Researcher: The target is a DUF7683 domain-containing protein from Bacteroidota: MNIVREIVAYQKEGDKFIDSVEIDLSIEKLIEILNVNIEDDPGVYLVYEIDKKQFFKLLELAPELSKINFDEGAIYYECSEIK

The starting antibody Fv, numbered sequentially along each chain, is: VH: QVQLVQSGAEVKKPGASVKVSCKASGYNFRHHEISWVRQAPGQGLEWMGVIDYDGDTAYAQKLQGRVTMTTDTSTSTAYMELRSLRSDDTAVYYCARIQRSRRGVWGQGTTVTVSS VL: DIQMTQSPSSLSASVGDRVTITCRASEDIYKYLSWYQQKPGKAPKLLIYAADKLRTGVPSRFSGSGSGTDFTLTISSLQPEDFATYYCQQFYDLVTFGQGTKLEIK

Where does it sit?

Modeller: VH meets the target's Glu6, Asp15, Phe17, Val47 and the strand from Tyr76 to Ile82. VL covers the target loop around Asp40, Tyr45 and Leu46. Every structure and change in binding here is computed, not measured.

Researcher: VH His32, in CDR-H1, has no steady target contact. Is His32Arg a predicted upgrade?

Modeller: Yes, and it becomes the running best. Arginine forms salt bridges with target Glu6 and Glu78, probably because it has the reach and positive charge that histidine lacks. VH Arg102 also gains contacts with target Tyr10 and Asp15.

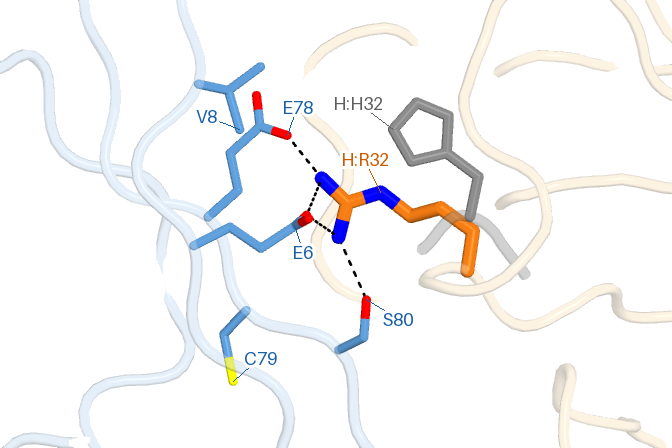
VH His32Arg near target Glu6 and Glu78, with the old side chain gray, the new orange and target residues blue. Throughout, dashed lines are the polar contacts of just the one model drawn; the text counts only contacts that most of the models share.

Researcher: VH Asp56, in CDR-H2, rests against target Ile82 and Lys83. True or false: Asp56Thr boosts predicted affinity.

Modeller: False; it goes down. Threonine only grazes target Asn2 and Ile82, and VH Arg102 loses its new contacts. Giving up the packing on Lys83 may contribute.

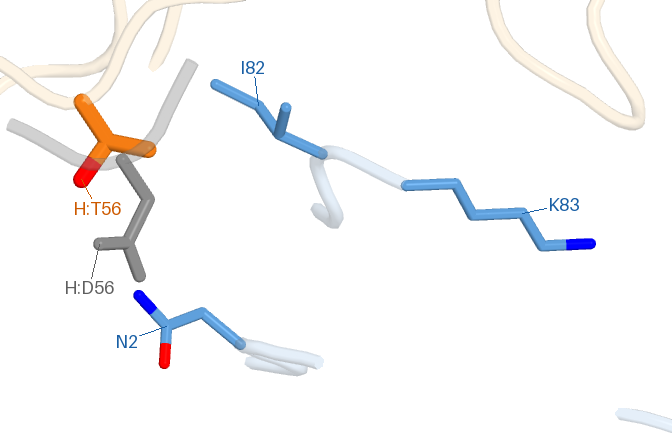
VH Asp56Thr near target Asn2, Ile82 and Lys83.

Researcher: VH Ala58 has no steady contact, while Arg102, in CDR-H3, lies against target Tyr10, Val47 and Tyr76 and pairs with Asp15 and Glu78. Your verdict on Ala58Thr/Arg102Lys?

Modeller: Looser, by prediction. Thr58 brushes target Lys83, and Lys102 keeps only Val47. Lysine may be a poor substitute for arginine's broad, flat tip, though either mutation could be responsible.

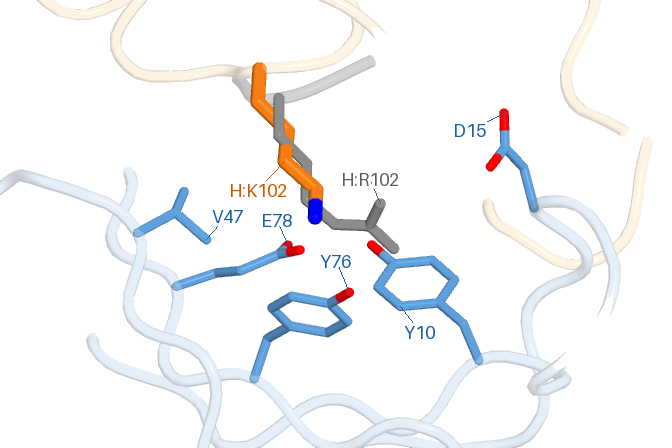
VH Arg102Lys near target Tyr10, Asp15, Val47, Tyr76 and Glu78.

Researcher: VL Tyr32, in CDR-L1, packs against target Asp41, Pro42, Tyr45 and Leu46, hydrogen-bonding to Asp41 and the Gly43 backbone. Is Tyr32Lys an upgrade?

Modeller: No, it's a large predicted downgrade. The variant cannot be placed confidently, so its contacts are unknown. Presumably a flexible, charged chain cannot replace the ring's packing, even with acids nearby.

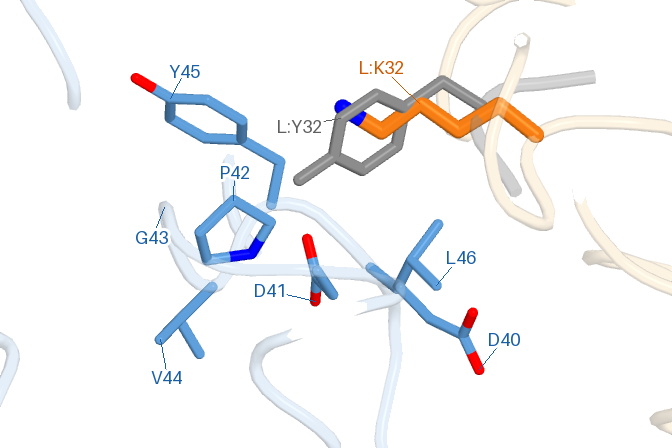
VL Tyr32Lys near the target loop from Asp40 to Leu46.

Researcher: VH Asp52 touches target Ile82. VH Arg103 touches target Tyr10 and bonds to the Asp15 backbone. True or false: Asp52Tyr/Arg103Leu raises affinity.

Modeller: True in the prediction, and both carry forward. Tyr52 lies against target Glu81 and Lys83, Leu103 against Tyr10 and Asp15, and VH Asp54 gains a bond to the Lys83 backbone. Better packing is plausible, but this variant cannot separate the two mutations.

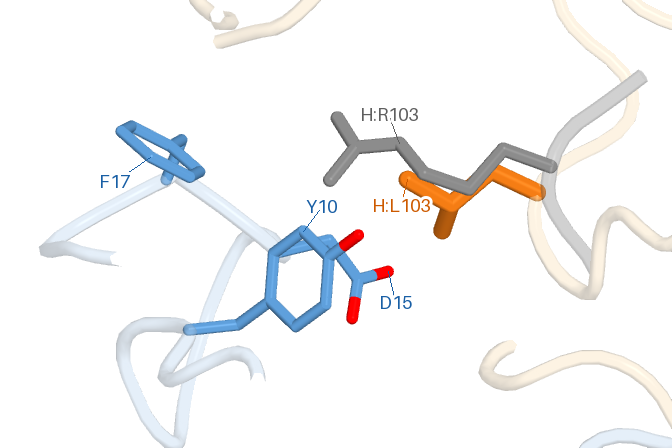
VH Arg103Leu near target Tyr10, Asp15 and Phe17.

Researcher: VH Tyr53, in CDR-H2, leans on target Ile82. Is Tyr53Trp tighter, looser or the same?

Modeller: Predicted binding is about the same, so tyrosine stays. Tryptophan makes no steady contact, which suggests the Ile82 contact is worth little here.

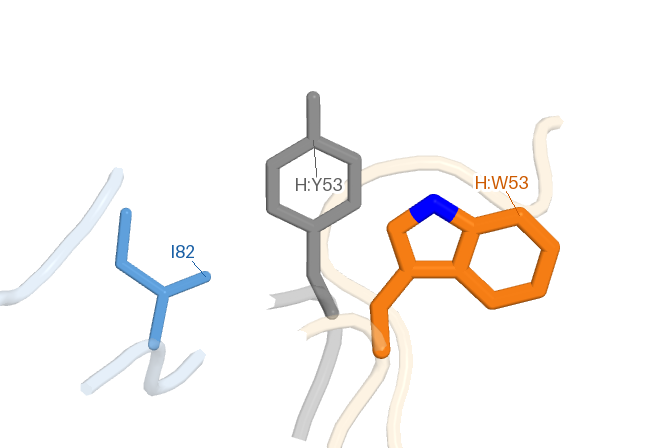
VH Tyr53Trp near target Ile82.

Researcher: VL Phe91, in CDR-L3, sits against target Leu46. Does Phe91Leu improve on the running best?

Modeller: No, the computed downgrade is large. Leucine loses steady contact with the target. It is still hydrophobic, but apparently too small to fill the space beside Leu46.

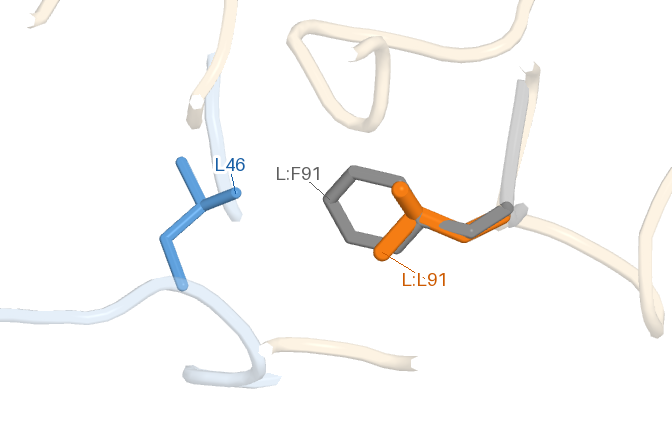
VL Phe91Leu near target Leu46.

Researcher: VH Tyr27 grazes target Phe17, and VH Leu103 packs against target Tyr10 and Asp15. True or false: Tyr27Asp/Leu103Met boosts affinity.

Modeller: False; predicted affinity falls. Both new residues keep the old contacts, but hydrogen bonds vanish from VH His31 to target Glu22 and from VH Asp54 to target Lys83. Aspartate may be unwelcome on this acidic surface, though the local contacts don't settle the cause.

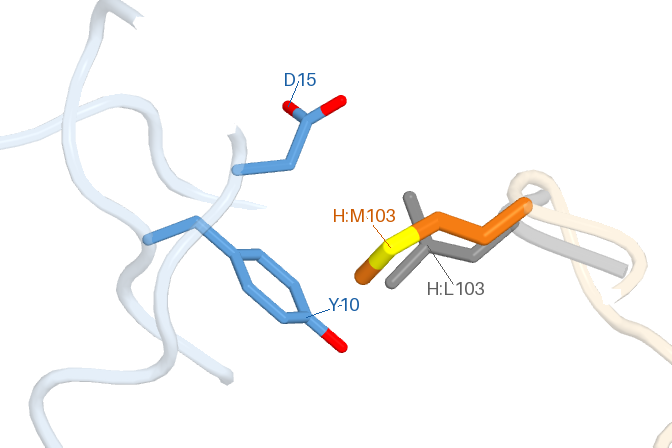
VH Leu103Met near target Tyr10 and Asp15.

Researcher: Again VH Tyr27, grazing target Phe17, now with VH Ser101, which has no steady contact. Your verdict on Tyr27Leu/Ser101Thr?

Modeller: Tighter, as modelled, and this is the new running best. Leu27 still only brushes Phe17, and Thr101 just reaches target Val47. Nearby, VH Val2 meets target Lys16, and VH Gly26 forms a backbone hydrogen bond with Phe17. The pair may help the loops settle onto the target.

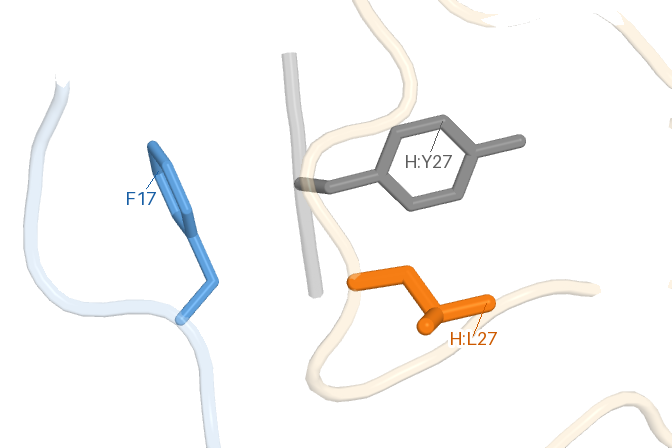
VH Tyr27Leu near target Phe17.

Researcher: VH Arg32 now pairs with target Glu78. VH Arg102 pairs with target Asp15 and packs against Tyr10, Val47 and Tyr76. Is Arg32Tyr/Arg102Leu an upgrade?

Modeller: No, it's a steep predicted downgrade. Tyr32 finds no steady partner. Leu102 keeps Tyr10 and Tyr76 and bonds to Glu78 through its backbone, but both salt bridges go, as do the VH Val2 and Gly26 contacts. New hydrogen bonds elsewhere apparently cannot offset that.

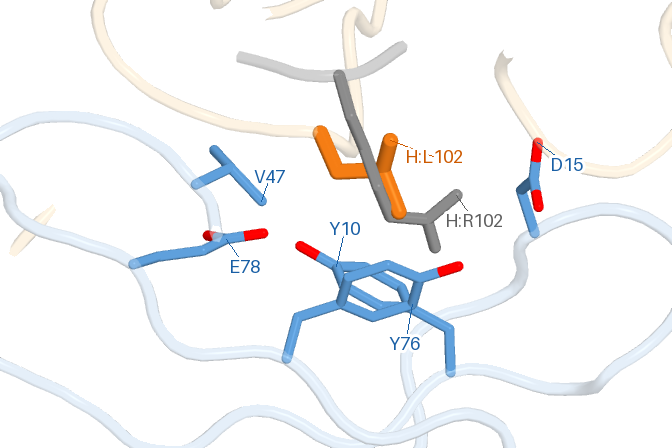
VH Arg102Leu near target Tyr10, Asp15, Val47, Tyr76 and Glu78.

Researcher: VH Arg100 rests on target Cys79 and forms a salt bridge with Glu81, while VH Leu103 touches target Asp15. True or false: Arg100Asn/Leu103Met raises affinity.

Modeller: False; computed affinity drops. Asn100 bonds to the backbones of target Tyr45 and Cys79 and touches Leu46, while Met103 adds Tyr10. The lost salt bridge may outweigh these, but methionine appears in both this and an earlier weaker variant, so it could share the blame.

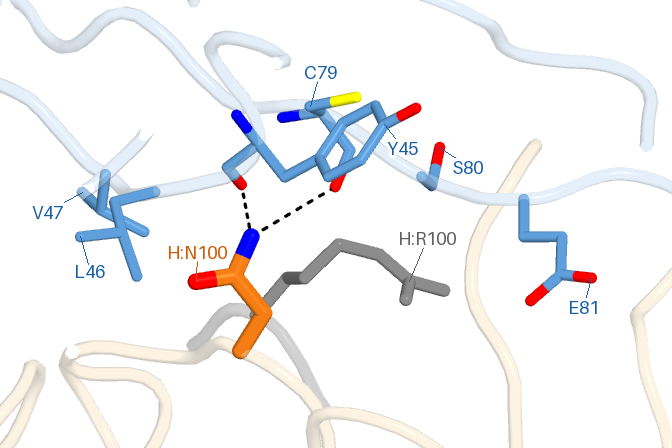
VH Arg100Asn near target Tyr45, Leu46, Cys79 and Glu81.

Researcher: VH His31 touches target Val4 and bonds to Glu22 and, through its backbone, Ser80. VH Asp56 rests on target Lys83. Your verdict on His31Asn/Asp56Tyr?

Modeller: About the same in the prediction, so neither is kept. Asn31 trades Val4 and Glu22 for Glu6 and keeps Ser80, while Tyr56 still packs against Lys83. These look like even exchanges, although opposing effects could cancel.

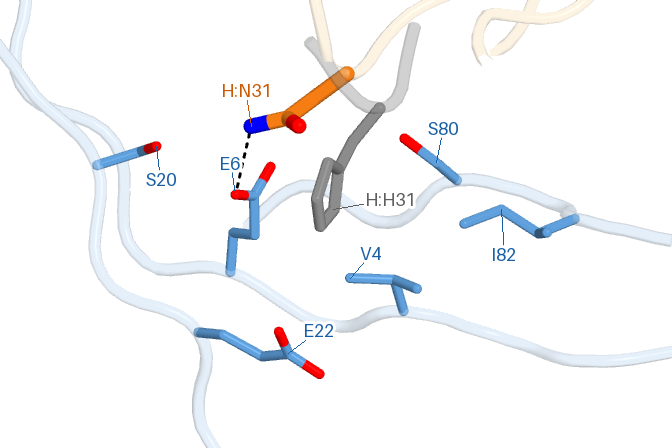
VH His31Asn near target Val4, Glu6, Glu22 and Ser80.

Researcher: VH Tyr52 lies against target Glu81 and Lys83. Is the reversion Tyr52Asp an upgrade?

Modeller: No, it's a predicted sideways move, and tyrosine stays. Aspartate puts like charge near Glu81, and VH Asp54 loses its Lys83 bond, but VH Asn28 and Arg100 gain contacts. This hints that Arg103Leu supplied the earlier paired gain, though the background has since changed.

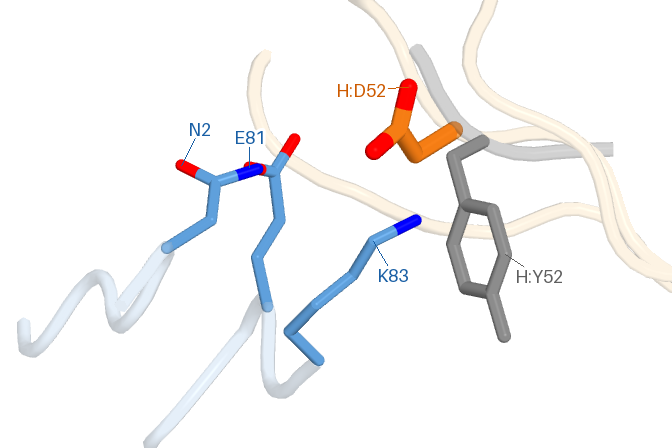
VH Tyr52Asp near target Glu81 and Lys83.

Researcher: VH Thr101, in CDR-H3, just reaches target Val47. True or false: Thr101His boosts affinity.

Modeller: False; predicted affinity falls sharply. Histidine has no steady contact, but losing so light a touch hardly explains the drop. Perhaps the loop accommodates only a small residue here.

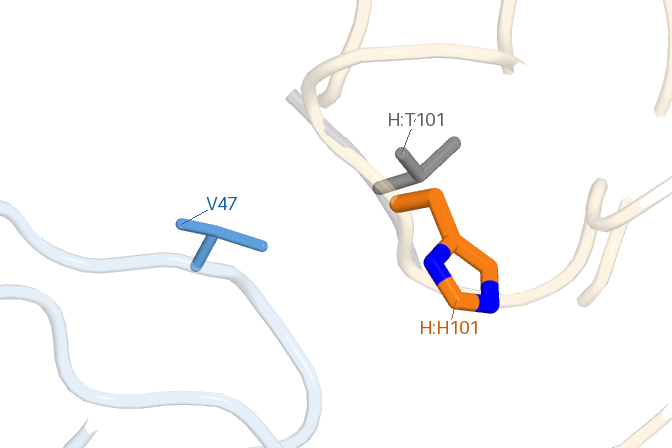
VH Thr101His near target Val47.

Researcher: VL Tyr32 bonds to target Asp41 and packs against it, Tyr45 and Leu46. Is Tyr32Phe tighter, looser or the same?

Modeller: About the same, as computed, so tyrosine remains. Phenylalanine keeps Tyr45 and Leu46 but loses Asp41, and VL Lys31 loses its backbone bond to target Asp40. Set beside the lysine variant, this suggests the ring matters much more than the hydroxyl.

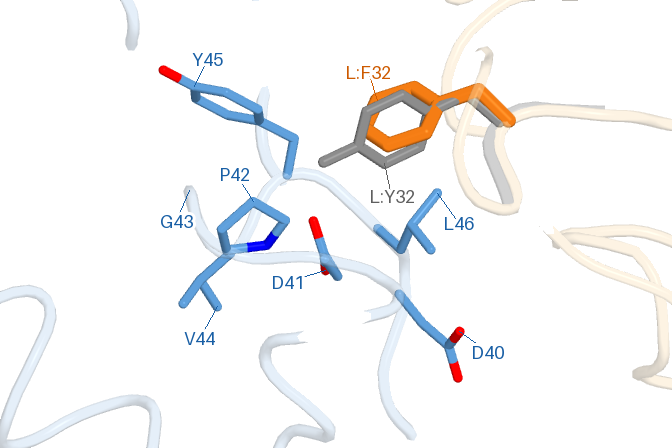
VL Tyr32Phe near target Asp41, Tyr45 and Leu46.

Researcher: Back to VH Arg32, paired with target Glu78, and VH Arg102, spanning target Tyr10, Asp15, Val47 and Tyr76. Is Arg32Lys/Arg102Ile an upgrade?

Modeller: No, it's a large predicted downgrade. Lys32 pairs with Glu6 instead, and Ile102 keeps only Tyr10 and Tyr76. Hydrophobic packing at 102 may be insufficient without the Asp15 salt bridge, though the lysine could also cost something.

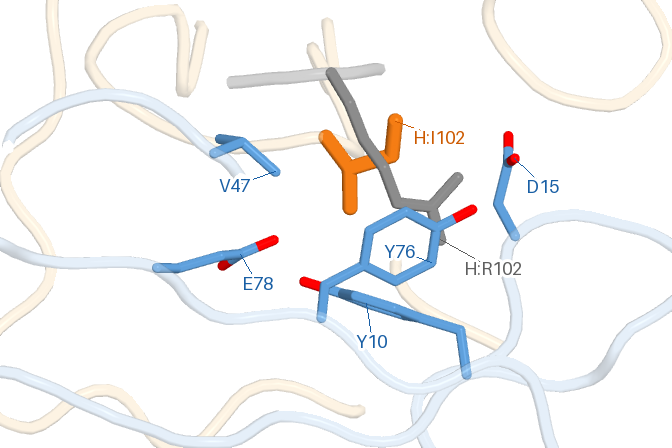
VH Arg102Ile near target Tyr10, Asp15, Val47 and Tyr76.

Researcher: VH Leu27 brushes target Phe17, and VH Arg102 has those same partners. True or false: Leu27Phe/Arg102Asn raises affinity.

Modeller: False; modelled affinity drops steeply. Phe27 packs against Phe17, while Asn102 keeps Val47 and Tyr76 but loses Tyr10 and Asp15. VL Arg55 pairs with Asp15 instead, without rescuing the variant. Every replacement of Arg102 fares worse, which points to that arginine, although each comes with a second mutation.

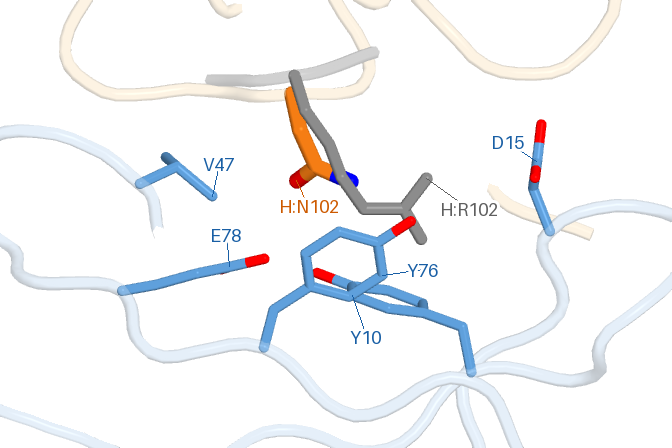
VH Arg102Asn near target Tyr10, Asp15, Val47 and Tyr76.

Researcher: Which design is best overall?

Modeller: The one with VH Tyr27Leu/His32Arg/Asp52Tyr/Ser101Thr/Arg103Leu and VL unchanged. It is predicted to bind far better than the start, with a confidently modelled interface: VH: QVQLVQSGAEVKKPGASVKVSCKASGLNFRHREISWVRQAPGQGLEWMGVIYYDGDTAYAQKLQGRVTMTTDTSTSTAYMELRSLRSDDTAVYYCARIQRTRLGVWGQGTTVTVSS VL: DIQMTQSPSSLSASVGDRVTITCRASEDIYKYLSWYQQKPGKAPKLLIYAADKLRTGVPSRFSGSGSGTDFTLTISSLQPEDFATYYCQQFYDLVTFGQGTKLEIK

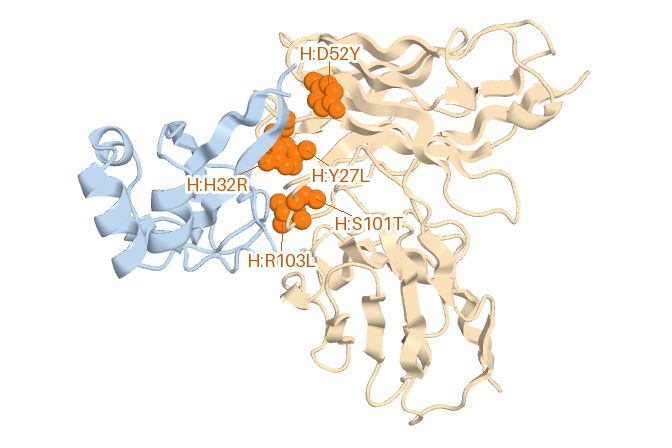
The final complex, with the target pale blue, the binder pale orange and side chains that differ from the start as orange spheres.

Researcher: What does this target want from a binder?

Modeller: The predictions favor arginines facing its acids: VH Arg32 at Glu78 and, less cleanly tested, VH Arg102 at Asp15 and VH Arg100 at Glu81. They also favor aromatic rings at VL 32 and 91 against target Leu46, a small residue at VH 101, and probably leucine at VH 27 and 103. VH 52 and 53 tolerate the alternatives tried, as do 31 and 56 when changed together. Avoid threonine at VH 56, histidine at VH 101, removing either VL ring, and trading those arginines for shorter or neutral side chains.